Substitutions in a minibinder against a carrier domain-containing protein

The target was a carrier domain-containing protein from Lentisphaerota.

Target sequence: MENPTADQVKAWLLEEISAITGTDAKLIDPSHSLSQNGISSMGFVELLIGISREFKIELLNSELSASDVASIDAFAAKIARTGS

Starting sequence of the 68-residue minibinder: MKLSREERRKIRQEFSAEYLAKFLIKAAEANPDFFSEEDKRILYEAKEKLRKGESPQEVLKEFFEKNQ

Folding the sequences together gives this model.
Amino acid sequence: MENPTADQVKAWLLEEISAITGTDAKLIDPSHSLSQNGISSMGFVELLIGISREFKIELLNSELSASDVASIDAFAAKIARTGS
Amino acid sequence: MKLSREERRKIRQEFSAEYLAKFLIKAAEANPDFFSEEDKRILYEAKEKLRKGESPQEVLKEFFEKNQ
């Protein structure tokens, strides 16, 4: 998917985090960080690889700050900005 | 599209050690909450391998084995 909206990215992230953690996507709190929602170091790597495949972007080629991953909402916004 | 567990294993096997090391080091520097102190120690060793022009493959193998 190219040129995704932040809402489209958020929906994708919730489903992917659900698959990684085994948590129902509806129980994942998008205002919380990835680690607060149960993502470990390996889960974070899997997310970044999945993002590369799904949205055709390489987040490592962009600046990624602590605020960008402070919440799922912030992360979705960063991904959407990077892919537009 | 969602990644299956099998696809996740294949991705780890398909990326070069140099790419994965750089990726993980950047992630740990930006987002230390995802990484234990043991993870950070291992990634710091991988960073030194890259600085010396050496392959970080064996150091990363330790990382993936501890995080399975």

All structures and effects described here were obtained by computation, and none by experiment.

The first mutant carried E14Q, in helix 1 of the binder, and its predicted affinity was about the same as that of the parent, the starting design. The substitution removed a negative charge with little change in size. Neither protein could be placed reliably on the target, so no contacts could be compared.

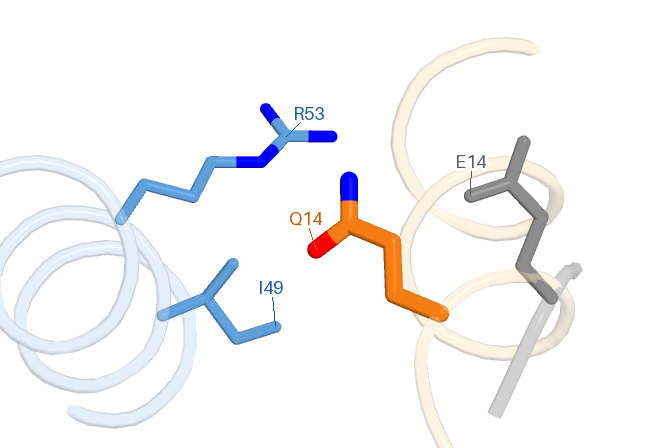
E14Q with target I49 and R53, showing the old side chain in gray, the new one in orange and target residues in blue. Each close-up shows one of several predicted models, with close polar atoms joined by dashes; a bond that most other predictions lack is treated as absent in the text.

Combining F34I, in a loop, with F63L, in helix 4, had a neutral predicted effect. Both substitutions exchanged an aromatic ring for a smaller aliphatic side chain. The binding mode stayed undefined, and neither was kept.

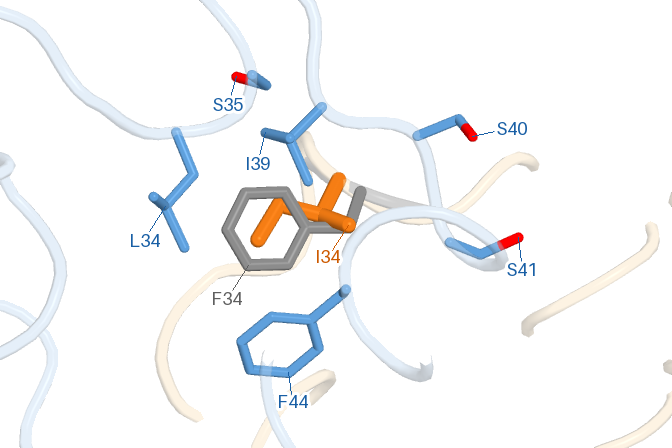
F34I with target L34, S35, I39, S40, S41 and F44.

R8M in helix 1, together with F23I in helix 2, left predicted affinity essentially unchanged. Removing a positive charge and replacing a ring with a branched side chain did not settle the binder onto the target, and the parent was retained.

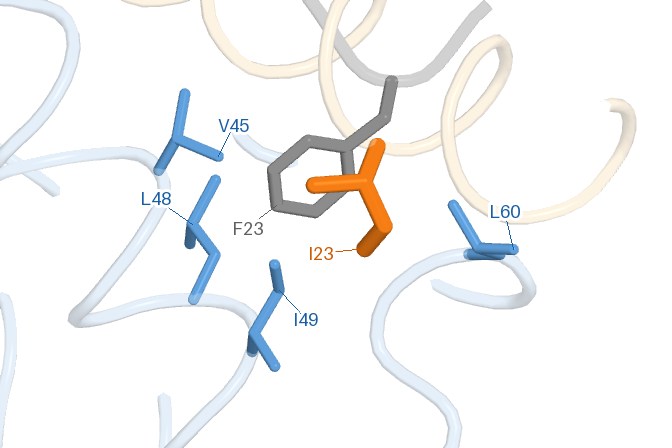
F23I with target V45, L48, I49 and L60.

The pair N31W and N67Q, both in loops, was computed to be neutral and was not adopted. Tryptophan offered a large nonpolar surface and glutamine a longer reach for its amide, but the modelled complex remained uncertain.

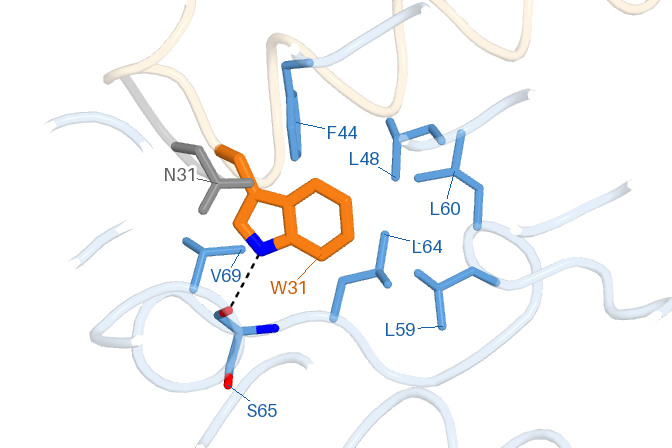
N31W with target residues including F44, L48, L60, L64 and V69.

With A27K in helix 2 and F35I in the following loop, predicted affinity was lower, and the mutant was discarded. A long, charged side chain had replaced a methyl group, and an aromatic ring had been removed. Without a dependable model of either complex, contacts could not explain the decline.

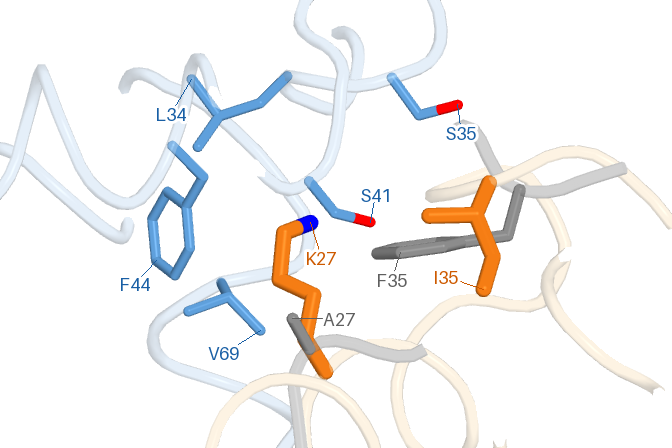
A27K and F35I with target L34, S35, S41, F44 and V69, the old binder superimposed on the new pose.

The loop substitutions N31L and D33A made no appreciable difference to predicted affinity. They made the loop more hydrophobic and removed a negative charge, but no clear binding mode emerged. The starting design remained the parent.

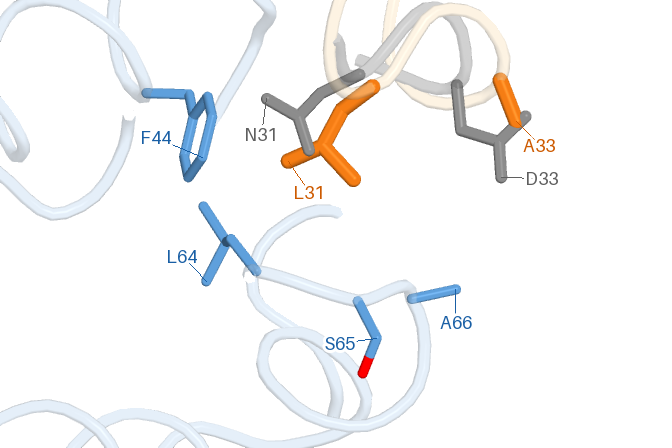
N31L and D33A with target F44, L64, S65 and A66, the old binder superimposed on the new pose.

L3R, in the N-terminal loop, combined with D39E, in helix 3, was computed to be favorable. Unlike its parent, this mutant took up a well-defined position on the target. Binder R3 formed salt bridges with target E16 and E46, rested against target A19 and shared a backbone-to-backbone hydrogen bond with it. Binder E39 formed a hydrogen bond with target S41. Arginine can pair with acidic groups as leucine cannot, and glutamate reaches farther than aspartate, so either substitution could have helped. Both were carried forward in the new parent.

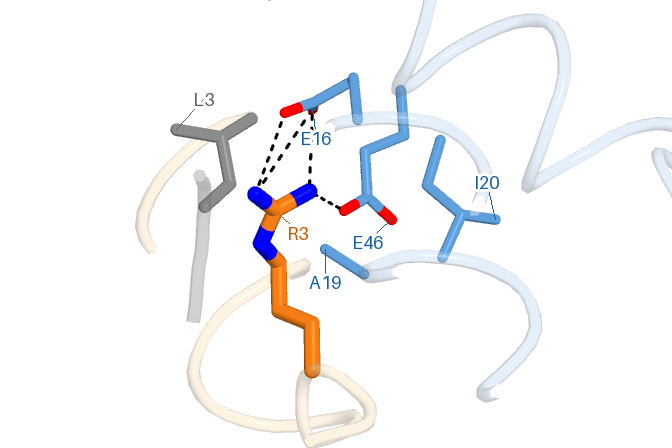
L3R with target E16, A19, I20 and E46, the old binder superimposed on the new pose.

On this parent, the predicted effect of N31L in the loop and F64V in helix 4 was neutral. Binder N31 had touched target F44, and leucine extended this contact to target L64 and V69. The short valine lost the contact that binder F64 had made with target M42, and binder R8 no longer lay against target E46. The gain and the losses may have offset one another. Neither substitution was kept.

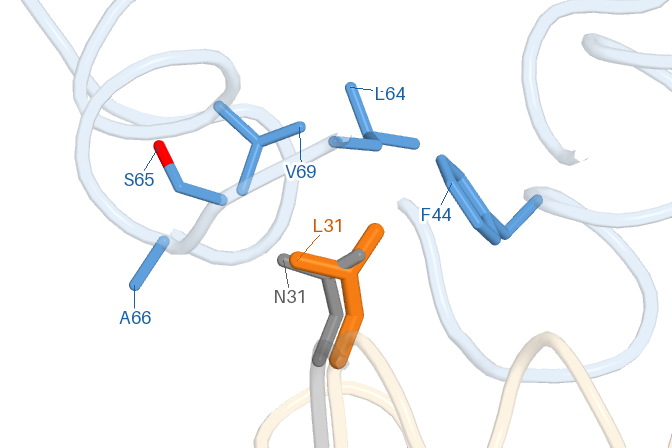
N31L with target F44, L64, S65, A66 and V69.

Predicted affinity was much lower for the mutant carrying I11V in helix 1 and E39K in helix 3. In the parent, I11 only grazed target I49 and R53, while E39 was hydrogen bonded to target S41. The mutant had no reliable placement and was rejected. Reversing the charge at position 39 may have disrupted the hydrogen bond, although a cost from shortening residue 11 could not be excluded.

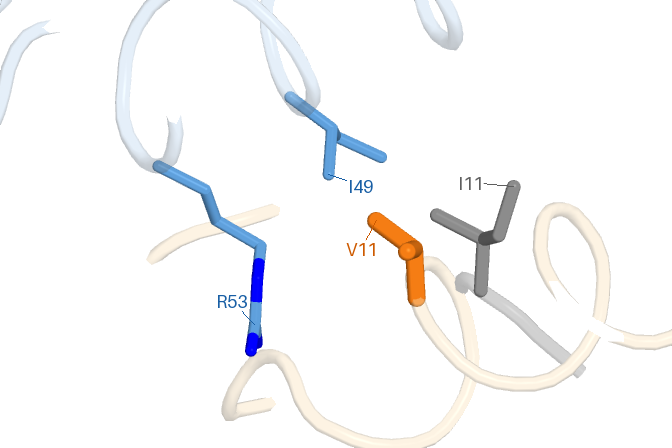
I11V with target I49 and R53.

The reversion R3L, paired with K22E in helix 2, had a negative predicted effect and was not retained. Binder R3 had engaged target E16, A19 and E46, whereas binder K22 had made no consistent contact. The binding mode became uncertain, plausibly because leucine could not form the salt bridges, though the charge reversal at position 22 may also have contributed.

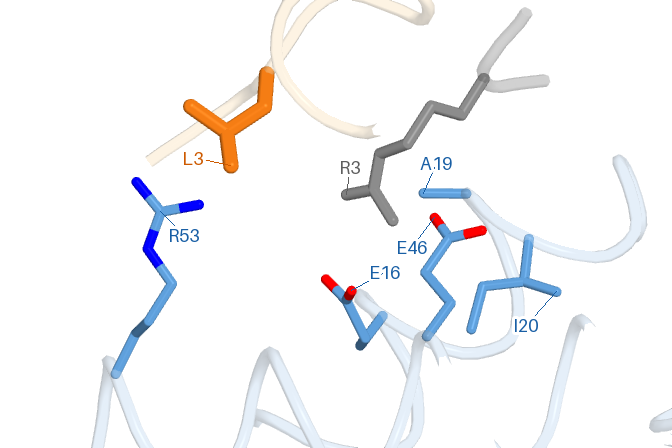
R3L with target E16, A19, I20, E46 and R53, the mutant superimposed on the parent's pose.

E39Q with F64M was computed to be unfavorable, leaving the parent in place. Binder E39 had bonded to target S41 and binder F64 had rested on target M42, but the mutant could not be positioned with confidence. Glutamine can still form hydrogen bonds and methionine is still hydrophobic, which suggested that the negative charge, the aromatic ring or both mattered.

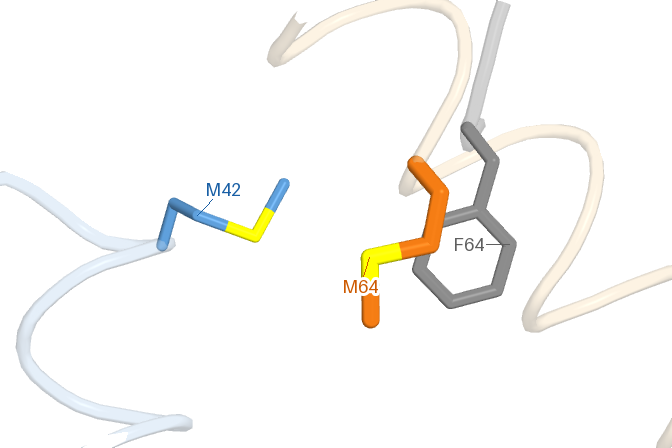
F64M with target M42.

Introducing F23N and F64H lowered predicted affinity. In the parent, F23 lay against a hydrophobic patch formed by target V45, L48 and L60, and F64 lay against target M42. The mutant lacked a defined binding mode and was dropped. Both replacements were more polar and probably suited these nonpolar surfaces less well, but their effects were not separated.

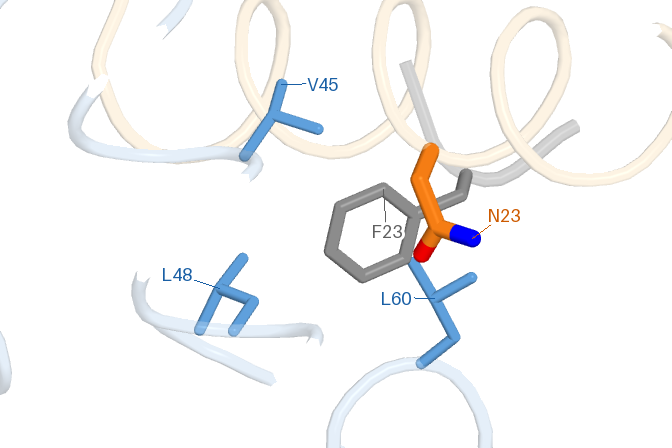
F23N with target V45, L48 and L60, the mutant superimposed on the parent's pose.

For the loop substitutions R3I and F35Y, the predicted effect was negative. Isoleucine could not reproduce the salt bridges from binder R3 to target E16 and E46, and tyrosine added a hydroxyl to a ring that had touched target S41. The complex became too uncertain to interpret, although loss of the arginine was again a plausible cause. The parent was kept.

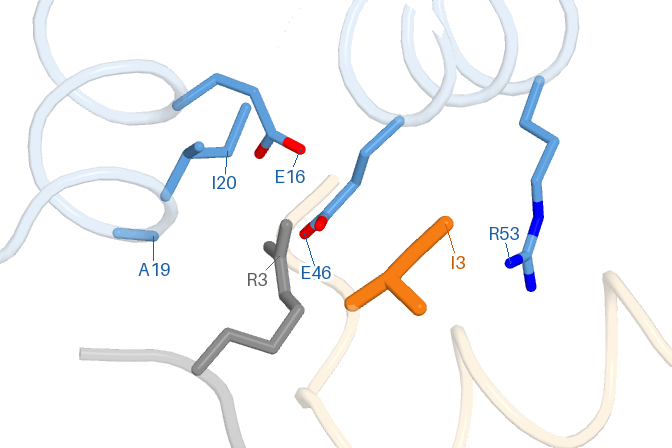
R3I with target E16, A19, I20, E46 and R53, the mutant superimposed on the parent's pose.

The mutant with F23Y and E39K had lower predicted affinity and was not adopted. Binder Y23 kept the contacts with target L48 and L60, exchanged target V45 for L59 and formed a hydrogen bond with target S52. Binder K39 only brushed target S41, to which E39 had been hydrogen bonded.

Elsewhere, binder K22 and A30 gained contacts with target L60 and L64, respectively, and binder K26 bonded to the backbone of target S62. However, binder F34 and N67 lost their hydrogen bonds to target S41, and F34 also lost contact with target V69. The new interactions apparently did not repay the losses around S41. Because this mutant kept a defined binding mode, lysine at position 39 did not necessarily abolish one.

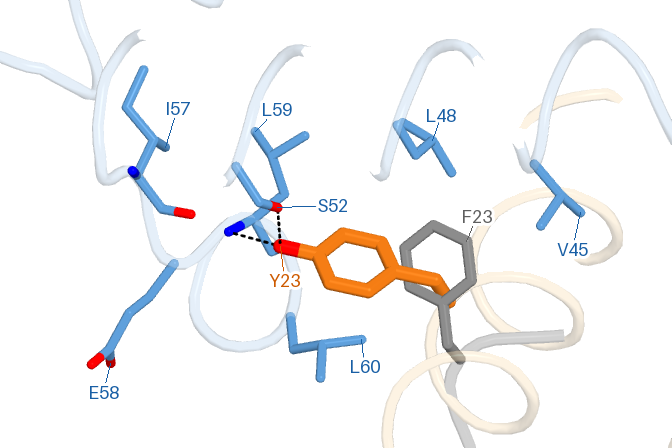
F23Y with target residues including V45, L48, S52, L59 and L60.

R3L together with N31L was computed to be unfavorable and was discarded. The parent had contacted target E16, A19 and E46 through R3, and target F44 through N31, but no trustworthy placement was found for the mutant. Since N31L had been tolerated alongside F64V, and every mutant that removed R3 had lost its binding mode, R3L was the likelier cause.

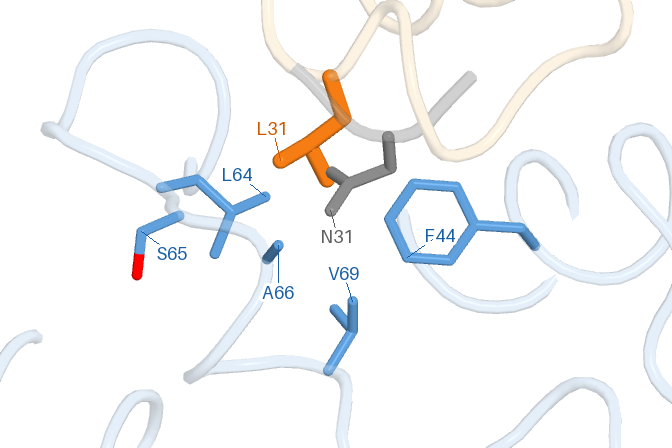
N31L with target F44, L64, S65, A66 and V69.

The single substitution F23L, in helix 2, gave higher predicted affinity. Leucine stayed against target L48 and L60 but no longer reached target V45. Binder F15 gained a contact with target R53 and binder F34 with target S40, while binder F63 lost its contact with target M42. As position 23 itself gained no partner, the benefit may have come from a smaller hydrophobic side chain letting the rest of the interface settle. This mutant became the parent.

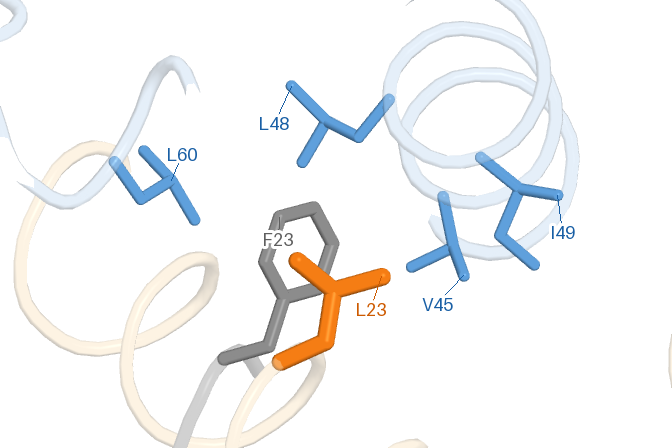
F23L with target V45, L48, I49 and L60.

F15Y, in the loop after helix 1, and F64W, in helix 4, together had a large positive predicted effect. Each new residue kept its predecessor's partners: target I49 and R53 for Y15, and target M42 for W64. Binder F63 regained contact with target M42, and binder N67 lost its hydrogen bond to target S41. The broader tryptophan ring may have covered the methionine more fully, and tyrosine may have suited a site that was partly nonpolar and partly charged. The contacts did not explain the size of the gain or assign it to either substitution. Both were carried forward.

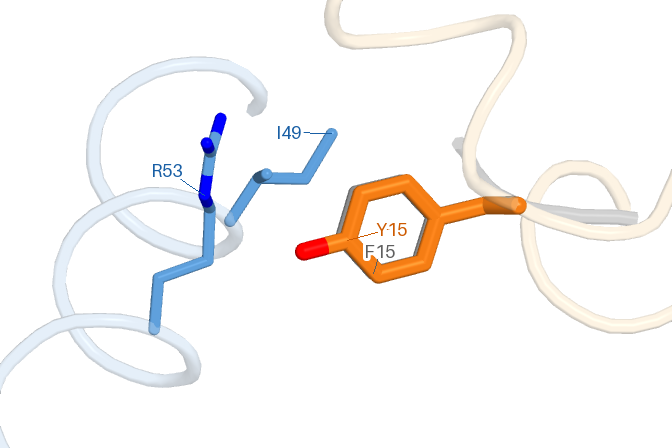
F15Y with target I49 and R53.

With A30V, in helix 2, predicted affinity was lower than the parent's. Alanine had made only glancing contact with target L60 and L64, whereas valine sat against target L64 and V69. Binder Y19, K22 and L23 also gained contacts with target L60. However, binder Y15 parted from target R53, binder N31 parted from target F44, and binder K26 lost its hydrogen bond to target N61. The bulkier valine, which also favors helices less than alanine, may have shifted helix 2 at the expense of these interactions. It was not kept.

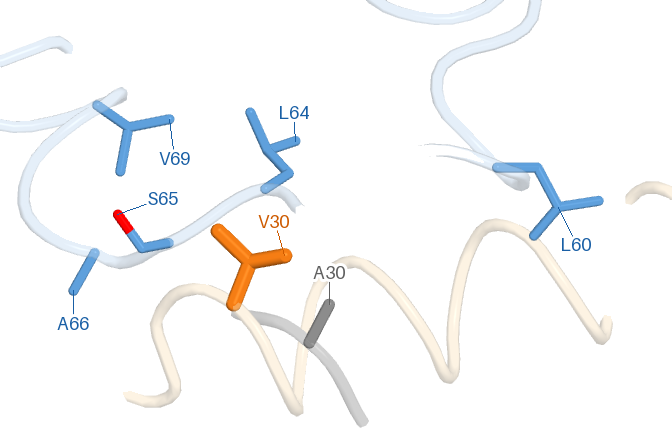
A30V with target L60, L64, S65, A66 and V69.

The best design overall carried L3R, F15Y, F23L, D39E and F64W. Its interface was modelled with confidence, and its predicted affinity was much higher than that of the starting design.

Final sequence: MKRSREERRKIRQEYSAEYLAKLLIKAAEANPDFFSEEEKRILYEAKEKLRKGESPQEVLKEFWEKNQ

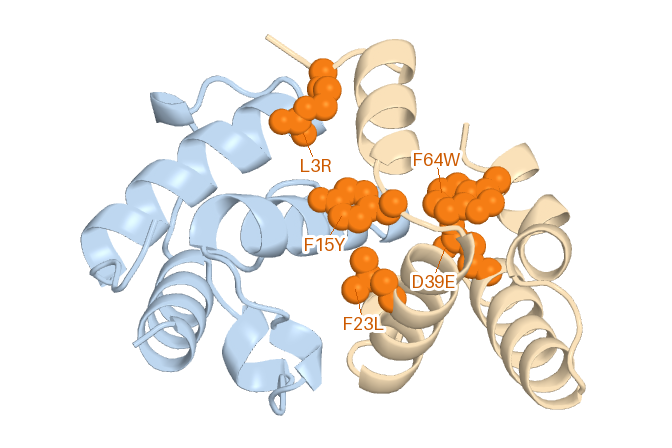
The whole final complex, with the target in pale blue, the binder in pale orange and side chains that differ from the start as orange spheres.

Taken together, the predictions favored a binder that combined polar anchors with well-fitted hydrophobic contacts. The anchors were arginine at binder position 3, paired with target E16 and E46, and glutamate at position 39, hydrogen bonded to target S41. Every mutant that replaced either had lower predicted affinity, although each also carried a second substitution. In the final model, binder R8 and E14 added salt bridges to target E46 and R53, respectively, and binder Y19 and K26 added hydrogen bonds along target E58 to N61.

For the nonpolar surfaces, the predictions favored leucine at binder position 23, which in the final model lay against target L48 and I49. As a pair, they also favored tyrosine at position 15, against target I49 and R53, and tryptophan at position 64, which joined binder F63 on target M42. Binder F34 lay among target L34, I39, S40, F44 and V69 and formed a backbone hydrogen bond with target S41, suggesting a site for a large hydrophobic residue, though it was not varied once the binding mode was defined. The predictions argued against aliphatic residues at position 3, lysine or glutamine at 39, asparagine or tyrosine at 23, and histidine or methionine at 64, all on evidence from double mutants. At position 30 they favored the small alanine over valine, even though valine made more direct contact with the target.